A phenylalanine set in a loop, among alanines and glutamines, is the most distinctive residue of the site considered here on a PH domain-containing protein from Sordariomycetes. The binder is a nanobody (VHH).

Target sequence: MMKPLYNAFIRTHHITSRKKVQRLRHAAQVLQVDFVMLRFGGAPGLMYVESQSEEAVAEWVAAVHSLRYKDYRCLRKPSPVQAAEFGAQADANIAVERLGDGFHEIYSVAEFGKQIDLRGLRDWWQKAMGYKSE

Starting nanobody: QVQLQESGGGLVQAGGSLRLSCAASGNTDRIYAMGWYRQAPGKEREFVAAIMGSGSTKYADSVKGRFTISRDNAKNTVYLQMNSLKPEDTAVYYCASNFGQYWGQGTQVTVSS

In silico complex, binder last:
Amino acid sequence: MMKPLYNAFIRTHHITSRKKVQRLRHAAQVLQVDFVMLRFGGAPGLMYVESQSEEAVAEWVAAVHSLRYKDYRCLRKPSPVQAAEFGAQADANIAVERLGDGFHEIYSVAEFGKQIDLRGLRDWWQKAMGYKSE
Amino acid sequence: QVQLQESGGGLVQAGGSLRLSCAASGNTDRIYAMGWYRQAPGKEREFVAAIMGSGSTKYADSVKGRFTISRDNAKNTVYLQMNSLKPEDTAVYYCASNFGQYWGQGTQVTVSS
């Protein structure tokens, strides 16, 4: 039953190439990555990936790196999701608002952060973005 | 879909112990975390404890040292051992998977003085 979940978080200057996004979508399919979301548009470019396969996460991150996005930074390298990052969600509607498995485009930093928060990773995200001290 | 079934709640005197169980069924191959939350009347649901697929655990400060979360992967079950119970621990206790992706229906724990 319960297996580890691995994730990573990447920032770029922007994400505006439909061809690069399609290559990342295809890579996620081939690698059987459980969940990807990226913030499409001008600065900042943001990508979040998770899978129960550590190798799938690492290989997908390598695919992003190989596409040479401007100002690429892997702000959180492939690693297991930690129980320590869990923030209690009091909202009974949490399952309805949380994006399911698949590959998702998001168009605002706020919505991207909300999806991270719904996964219990608010503190992790705020530190990665520089909103909060390490 | 995942179904979560809690058991083990009840009435206990302060200082006593209870052990809660949460059995998972259905499509359990995507579960990477299991945890416990509780809700007292008139209060918001609060985090109690979680265990990750890695084995790492997290506890709310109010229960550290008194509660222990554990798992039996062969039975698709997690447990919450609750010791040194206080009246303030009175609540409905909910099992959740993946930080609230799926929820059980809850089990009542009542701690009398």

All structures and all effects on binding are computed, and none is measured. Numbering is sequential along each chain and follows no antibody scheme. Each candidate is made from the running best, initially the starting nanobody, and is compared with it.

The first candidate combines Y32R and M34Q in CDR1, and ranks lower. An aromatic ring and a hydrophobic side chain give way to a charged and a polar one. Neither this candidate nor the starting nanobody is placed reliably on the target, so contacts cannot explain the difference.

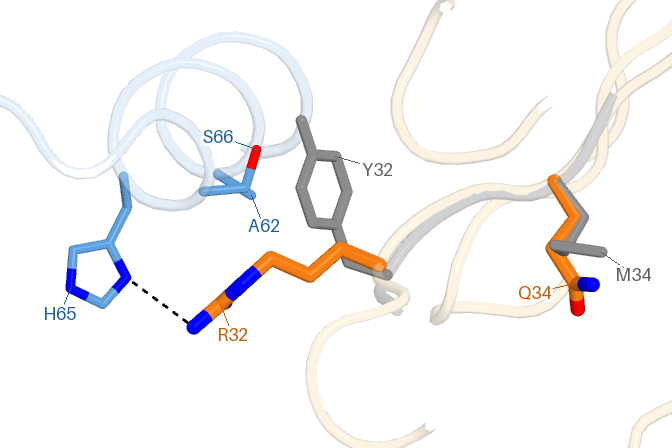
Y32R and M34Q, with the old binder laid onto the new pose, old side chains in gray, new ones in orange and target A62, H65 and S66 in blue. Here and below, any dashes link polar atoms that lie close in one sampled model; some don't hold up in repeat predictions, and the text doesn't count them.

R30L in CDR1 together with S54Y in CDR2 is disfavored by the calculation. The pair removes a positive charge and adds a bulky ring, but the binding mode remains uncertain and the two effects cannot be separated.

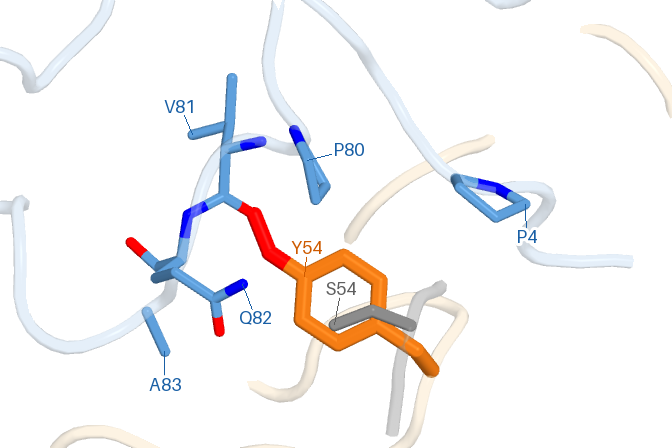
S54Y, with target P4, P80, V81, Q82 and A83.

G53S in CDR2 ranks lower. Serine adds a small side chain and restricts the backbone more than glycine does, although without a dependable model of the complex the cause is unresolved.

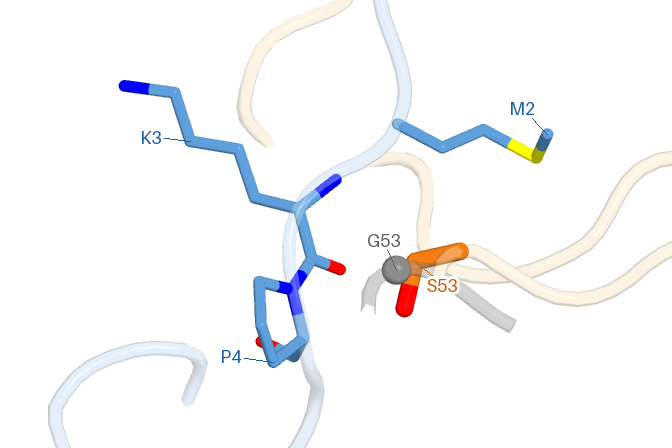
G53S, with target M2, K3 and P4.

With S56A, also in CDR2, the nanobody ranks lower. The mutation deletes only a hydroxyl group, and again there is no trustworthy pose to interpret.

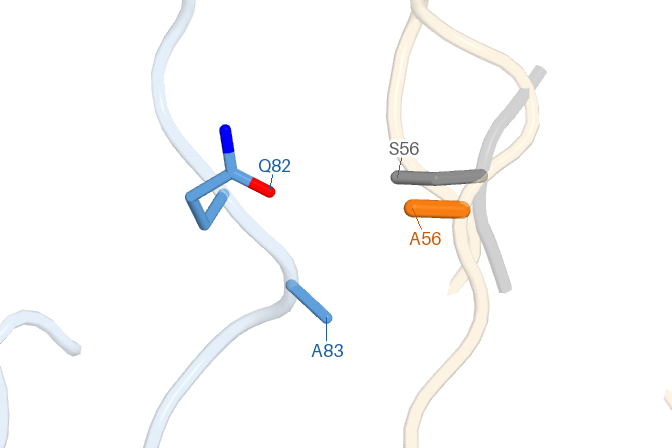
S56A, with target Q82 and A83.

F99V in CDR3 ranks far higher and becomes the running best. The nanobody now adopts a well-defined pose, in which the valine lies against target A84, Q89, R119 and the loop phenylalanine, F86. A compact, branched hydrophobic group probably fits this surface more easily than an aromatic ring.

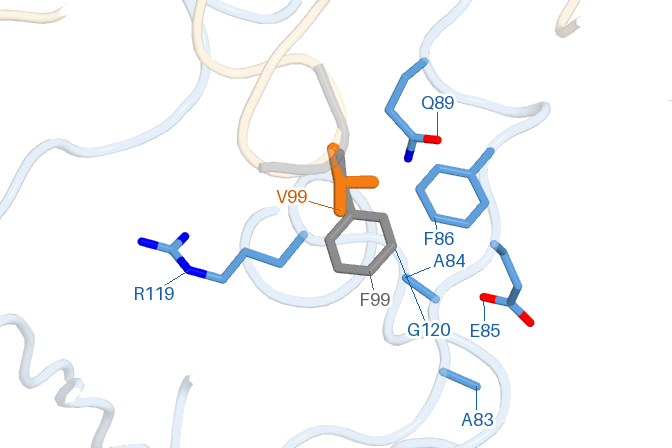
F99V, with target residues including A84, F86, Q89 and R119.

The calculation disfavors Y32F in CDR1. The tyrosine rests on target L5 and forms a hydrogen bond with target R98, whereas phenylalanine keeps only the L5 contact. Binder K58 also loses its packing against target F86. Since the two side chains differ only by a hydroxyl, the missing hydrogen bond is the likely cause.

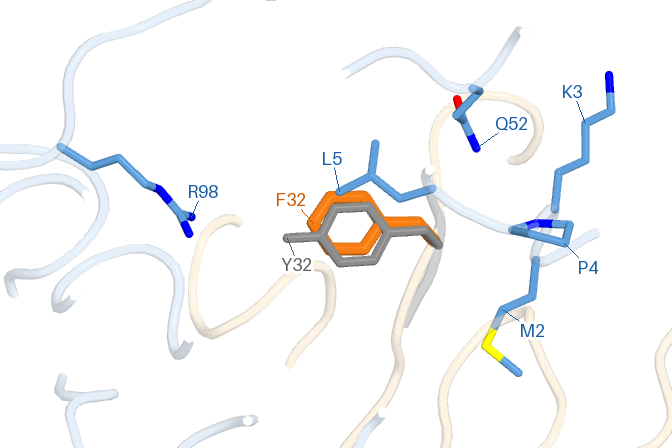
Y32F, with target residues including L5 and R98.

M52T in CDR2 and Q101L in CDR3 together rank higher, and both are carried forward. At binder position 52, methionine contacts target V81 and F86, while the shorter threonine contacts A83 and F86. At position 101, the glutamine's contact with target R98 gives way to leucine packing against A95, in a target helix. Elsewhere, binder A33 meets target F86 and binder S54 meets target P4, while binder K58 ceases to pack against F86. A closer nonpolar fit is plausible, but neither mutation can be credited alone.

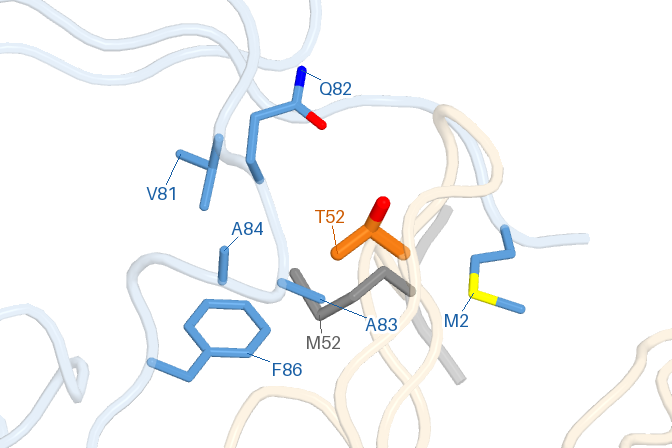
M52T, with target residues including V81, A83 and F86.

V99F, which restores the original CDR3 residue, ranks lower. The ring retains the valine's contacts with target F86 and R119 and also reaches V81. However, the backbone of binder I31 loses its hydrogen bond to target Q52, and binder S54 leaves target P4. The larger side chain seems to gain local contact at the expense of the seating of CDR1 and CDR2.

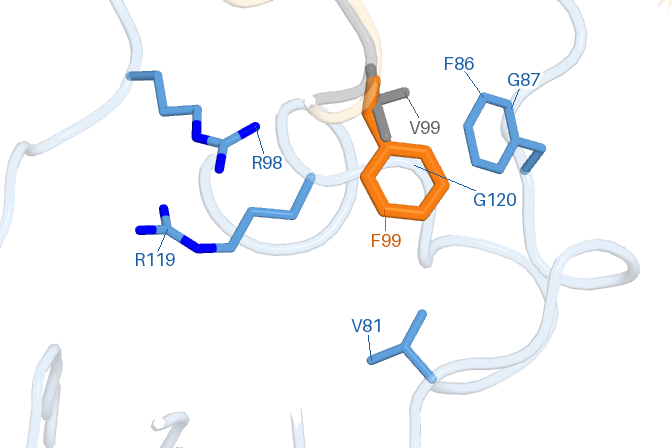
V99F, with target residues including V81, F86 and R119.

The candidate carrying R30S and S56Y ranks far lower. Binder R30 forms salt bridges with target D34 and D101 and a hydrogen bond with Q52, whereas serine only grazes Q52. Binder S56 hydrogen-bonds to target Q82 and the backbone of A83, and tyrosine merely leans on those residues. The backbone hydrogen bond to target Q52 shifts from binder I31 to D29, and binder T28 gains contact with target M1. Both mutations remove specific polar interactions, so either could account for much of the drop.

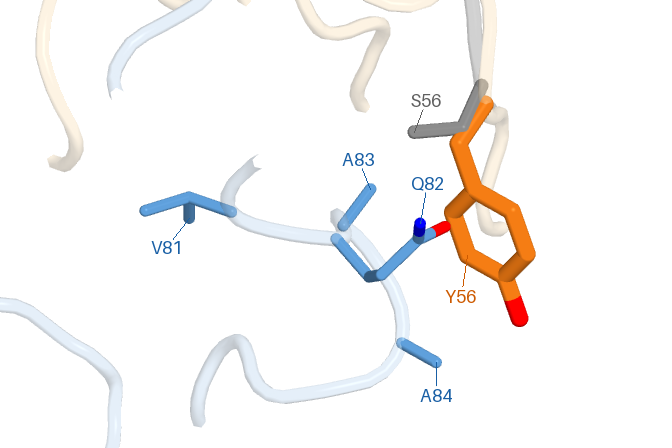
S56Y, with target V81, Q82, A83 and A84.

A33Q in CDR1 is favored by the calculation and joins the running best. Like the alanine, the glutamine sits against target F86, and the gains appear around it. Binder Y32 now also contacts F86, binder S54 hydrogen-bonds to target Q82, and the backbone of binder D29 bonds to target Q52. The longer side chain may help by adjusting how the neighboring loops settle.

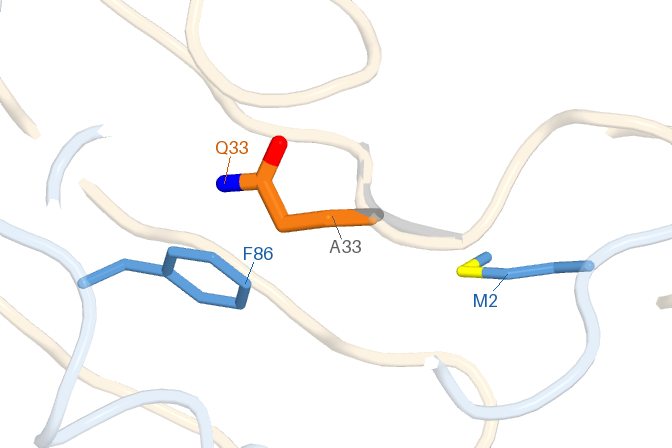
A33Q, with target M2 and F86.

S56I ranks far lower. The serine's hydrogen bonds to target Q82 and the A83 backbone disappear, and isoleucine makes only marginal contact with A83. Binder I31, R45 and S54 also lose interactions with target Q52, A90 and P4, respectively. This position appears to need a small hydroxyl-bearing residue, consistent with the earlier alanine and tyrosine candidates.

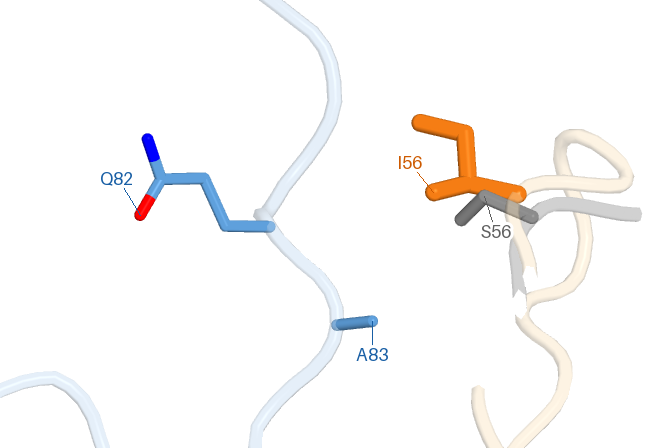
S56I, with target Q82 and A83.

The calculation strongly disfavors N98G in CDR3. The asparagine uses its backbone to hydrogen-bond to target R98, while glycine lacks that bond and only brushes target F86. CDR1 rearranges as well: binder R30 loses its packing on target D34 and its bond to Q52, and the backbone pairing of binder I31 moves from target K3 to M2. New contacts from binder Y32 to target Q52 and from binder Q33 to target A83 do not compensate. Because glycine could in principle make the same backbone bond, its flexibility may be altering the shape of the loop.

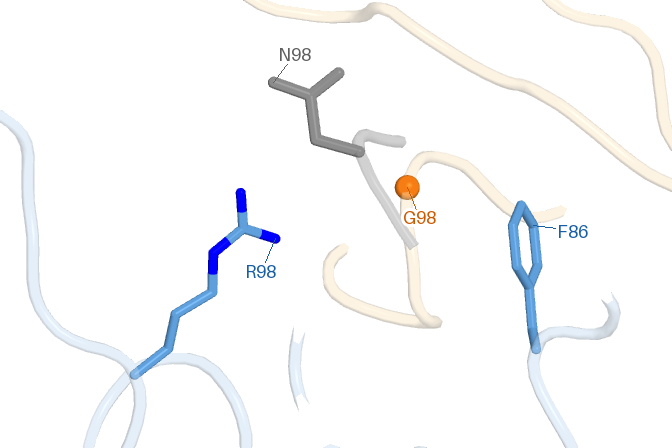
Binder N98G, with target F86 and R98.

Y32G ranks far lower. Removing the side chain eliminates the ring that lies on target L5 and F86, along with the hydrogen bond to target R98, and the complex is no longer predicted with confidence. The tyrosine probably acts as an anchor, linking parts of the target that are distant in sequence.

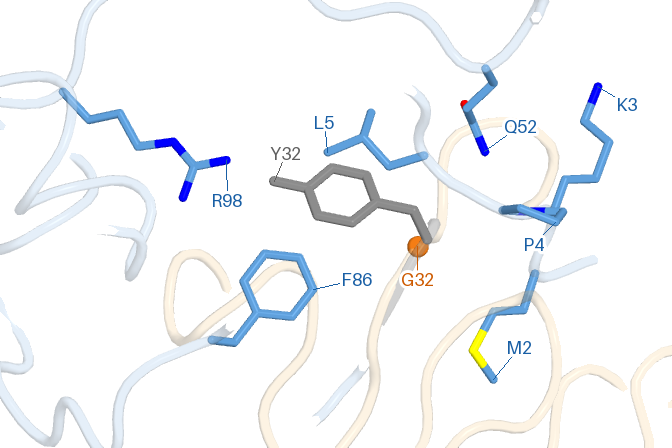
Y32G laid onto the earlier design's pose, with target residues including L5, F86 and R98.

With G53Y, the candidate ranks far below the running best. Glycine lies at the edge of contact with target M2, K3 and P4; tyrosine packs against them and hydrogen-bonds to the backbone of target V81. Binder D29 also gains a salt bridge with target K3. In exchange, binder R30 and Q33 lose their packing on target D34 and F86, and binder I31 loses its bond to target Q52. The added bulk apparently displaces CDR1, at a cost that outweighs the new contacts.

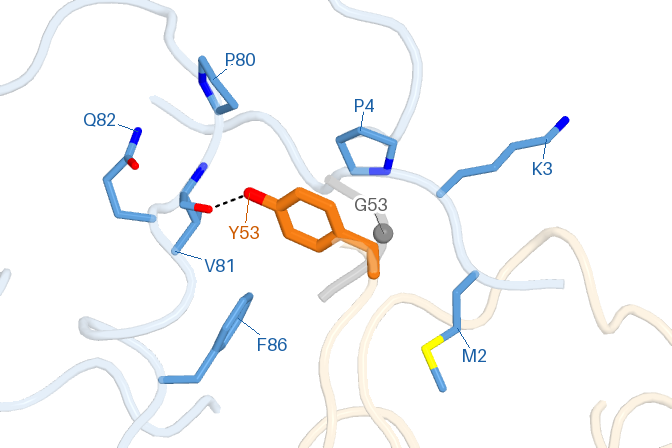
G53Y, with target residues including M2, K3, P4 and V81.

Q33E leaves the ranking essentially unchanged, and the running best keeps glutamine. Both side chains rest against target F86. Binder N76 exchanges packing on target M1 for a hydrogen bond to its backbone, binder V99 gains contact with target Q89, and binder R30 loses its packing on target D34. The similar shape of the two residues may matter more here than their difference in charge.

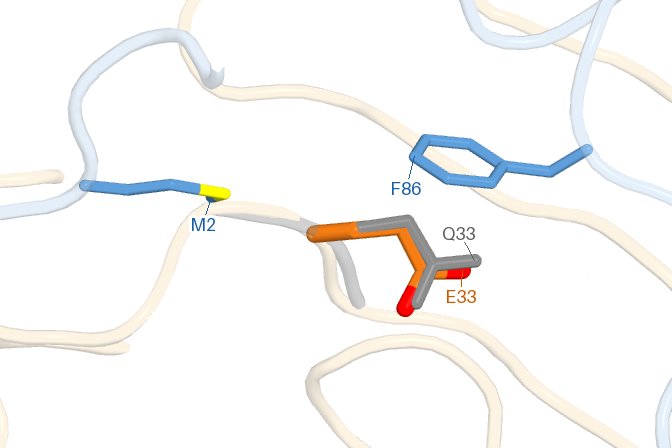
Q33E, with target M2 and F86.

Y32F combined with A50P in CDR2 is disfavored. Phenylalanine stays on target L5 but loses the tyrosine's contact with F86 and its bond to R98, while proline, like alanine, scarcely reaches target A83. Binder T52, K58 and V99 gain interactions with target Q82, A84 and R98, but binder D29, R30 and S54 lose others with target Q52, D34 and P4. The result agrees with that of Y32F alone, although the proline's share is unknown.

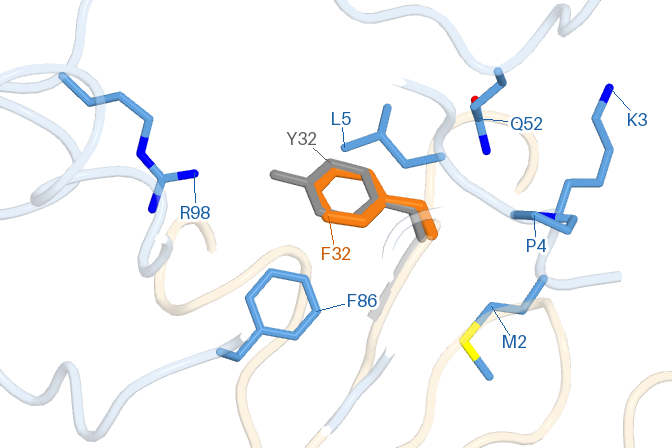
Y32F, with target residues including L5, F86 and R98.

G53D ranks far lower. A carboxylate is introduced where glycine skims target M2, K3 and P4, and no reliable pose remains from which to read new contacts. As serine, tyrosine and aspartate are all disfavored here, the position may lack room for a side chain or require a backbone conformation that suits glycine.

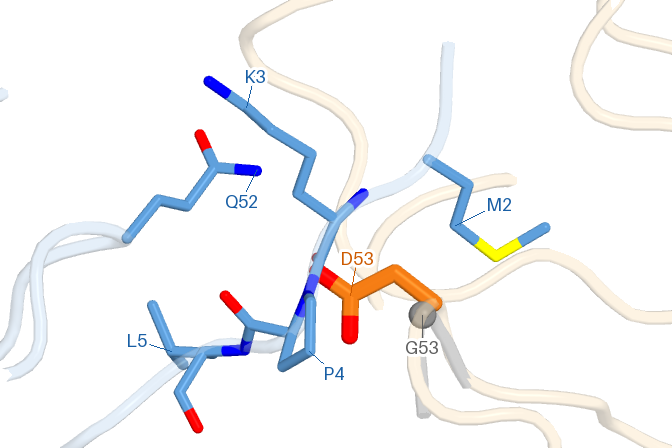
G53D laid onto the earlier design's pose, with target residues including M2, K3 and P4.

The best design overall carries A33Q, M52T, F99V and Q101L. It ranks far higher than the starting nanobody, and its interface is predicted with confidence.

Final nanobody: QVQLQESGGGLVQAGGSLRLSCAASGNTDRIYQMGWYRQAPGKEREFVAAITGSGSTKYADSVKGRFTISRDNAKNTVYLQMNSLKPEDTAVYYCASNVGLYWGQGTQVTVSS

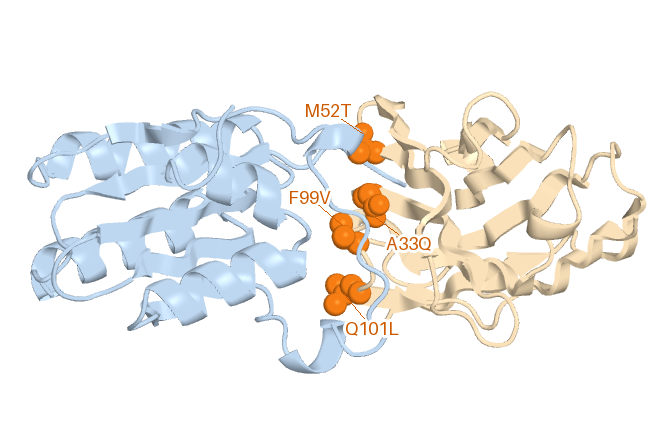
The whole final complex, with the target in pale blue, the binder in pale orange and the side chains that differ from the start as orange spheres.

The predictions favor a binder that surrounds target F86, here with Y32, Q33, T52 and V99. Binder position 99 is better served by compact valine than by phenylalanine, and position 32 by tyrosine, which offers both a ring for target L5 and F86 and a hydroxyl for target R98. Position 33 accepts glutamine or glutamate about equally. Threonine at 52 and leucine at 101 are favored as a pair.

Around this center, the modelled interface relies on polar contacts: binder R30 with target D34, D101 and Q52, the backbone of binder I31 with target K3 and Q52, binder S56 with target Q82 and A83, and the backbone of binder N98 with target R98. Framework residues Y37, R45, F47 and W103 cover the target loop from A88 to A90, though no mutation tests them. The predictions argue against adding a side chain at binder position 53, replacing the serine at 56, or placing glycine at 32 or 98. They also disfavor extra bulk that wins local contacts while disturbing those of the neighboring loops.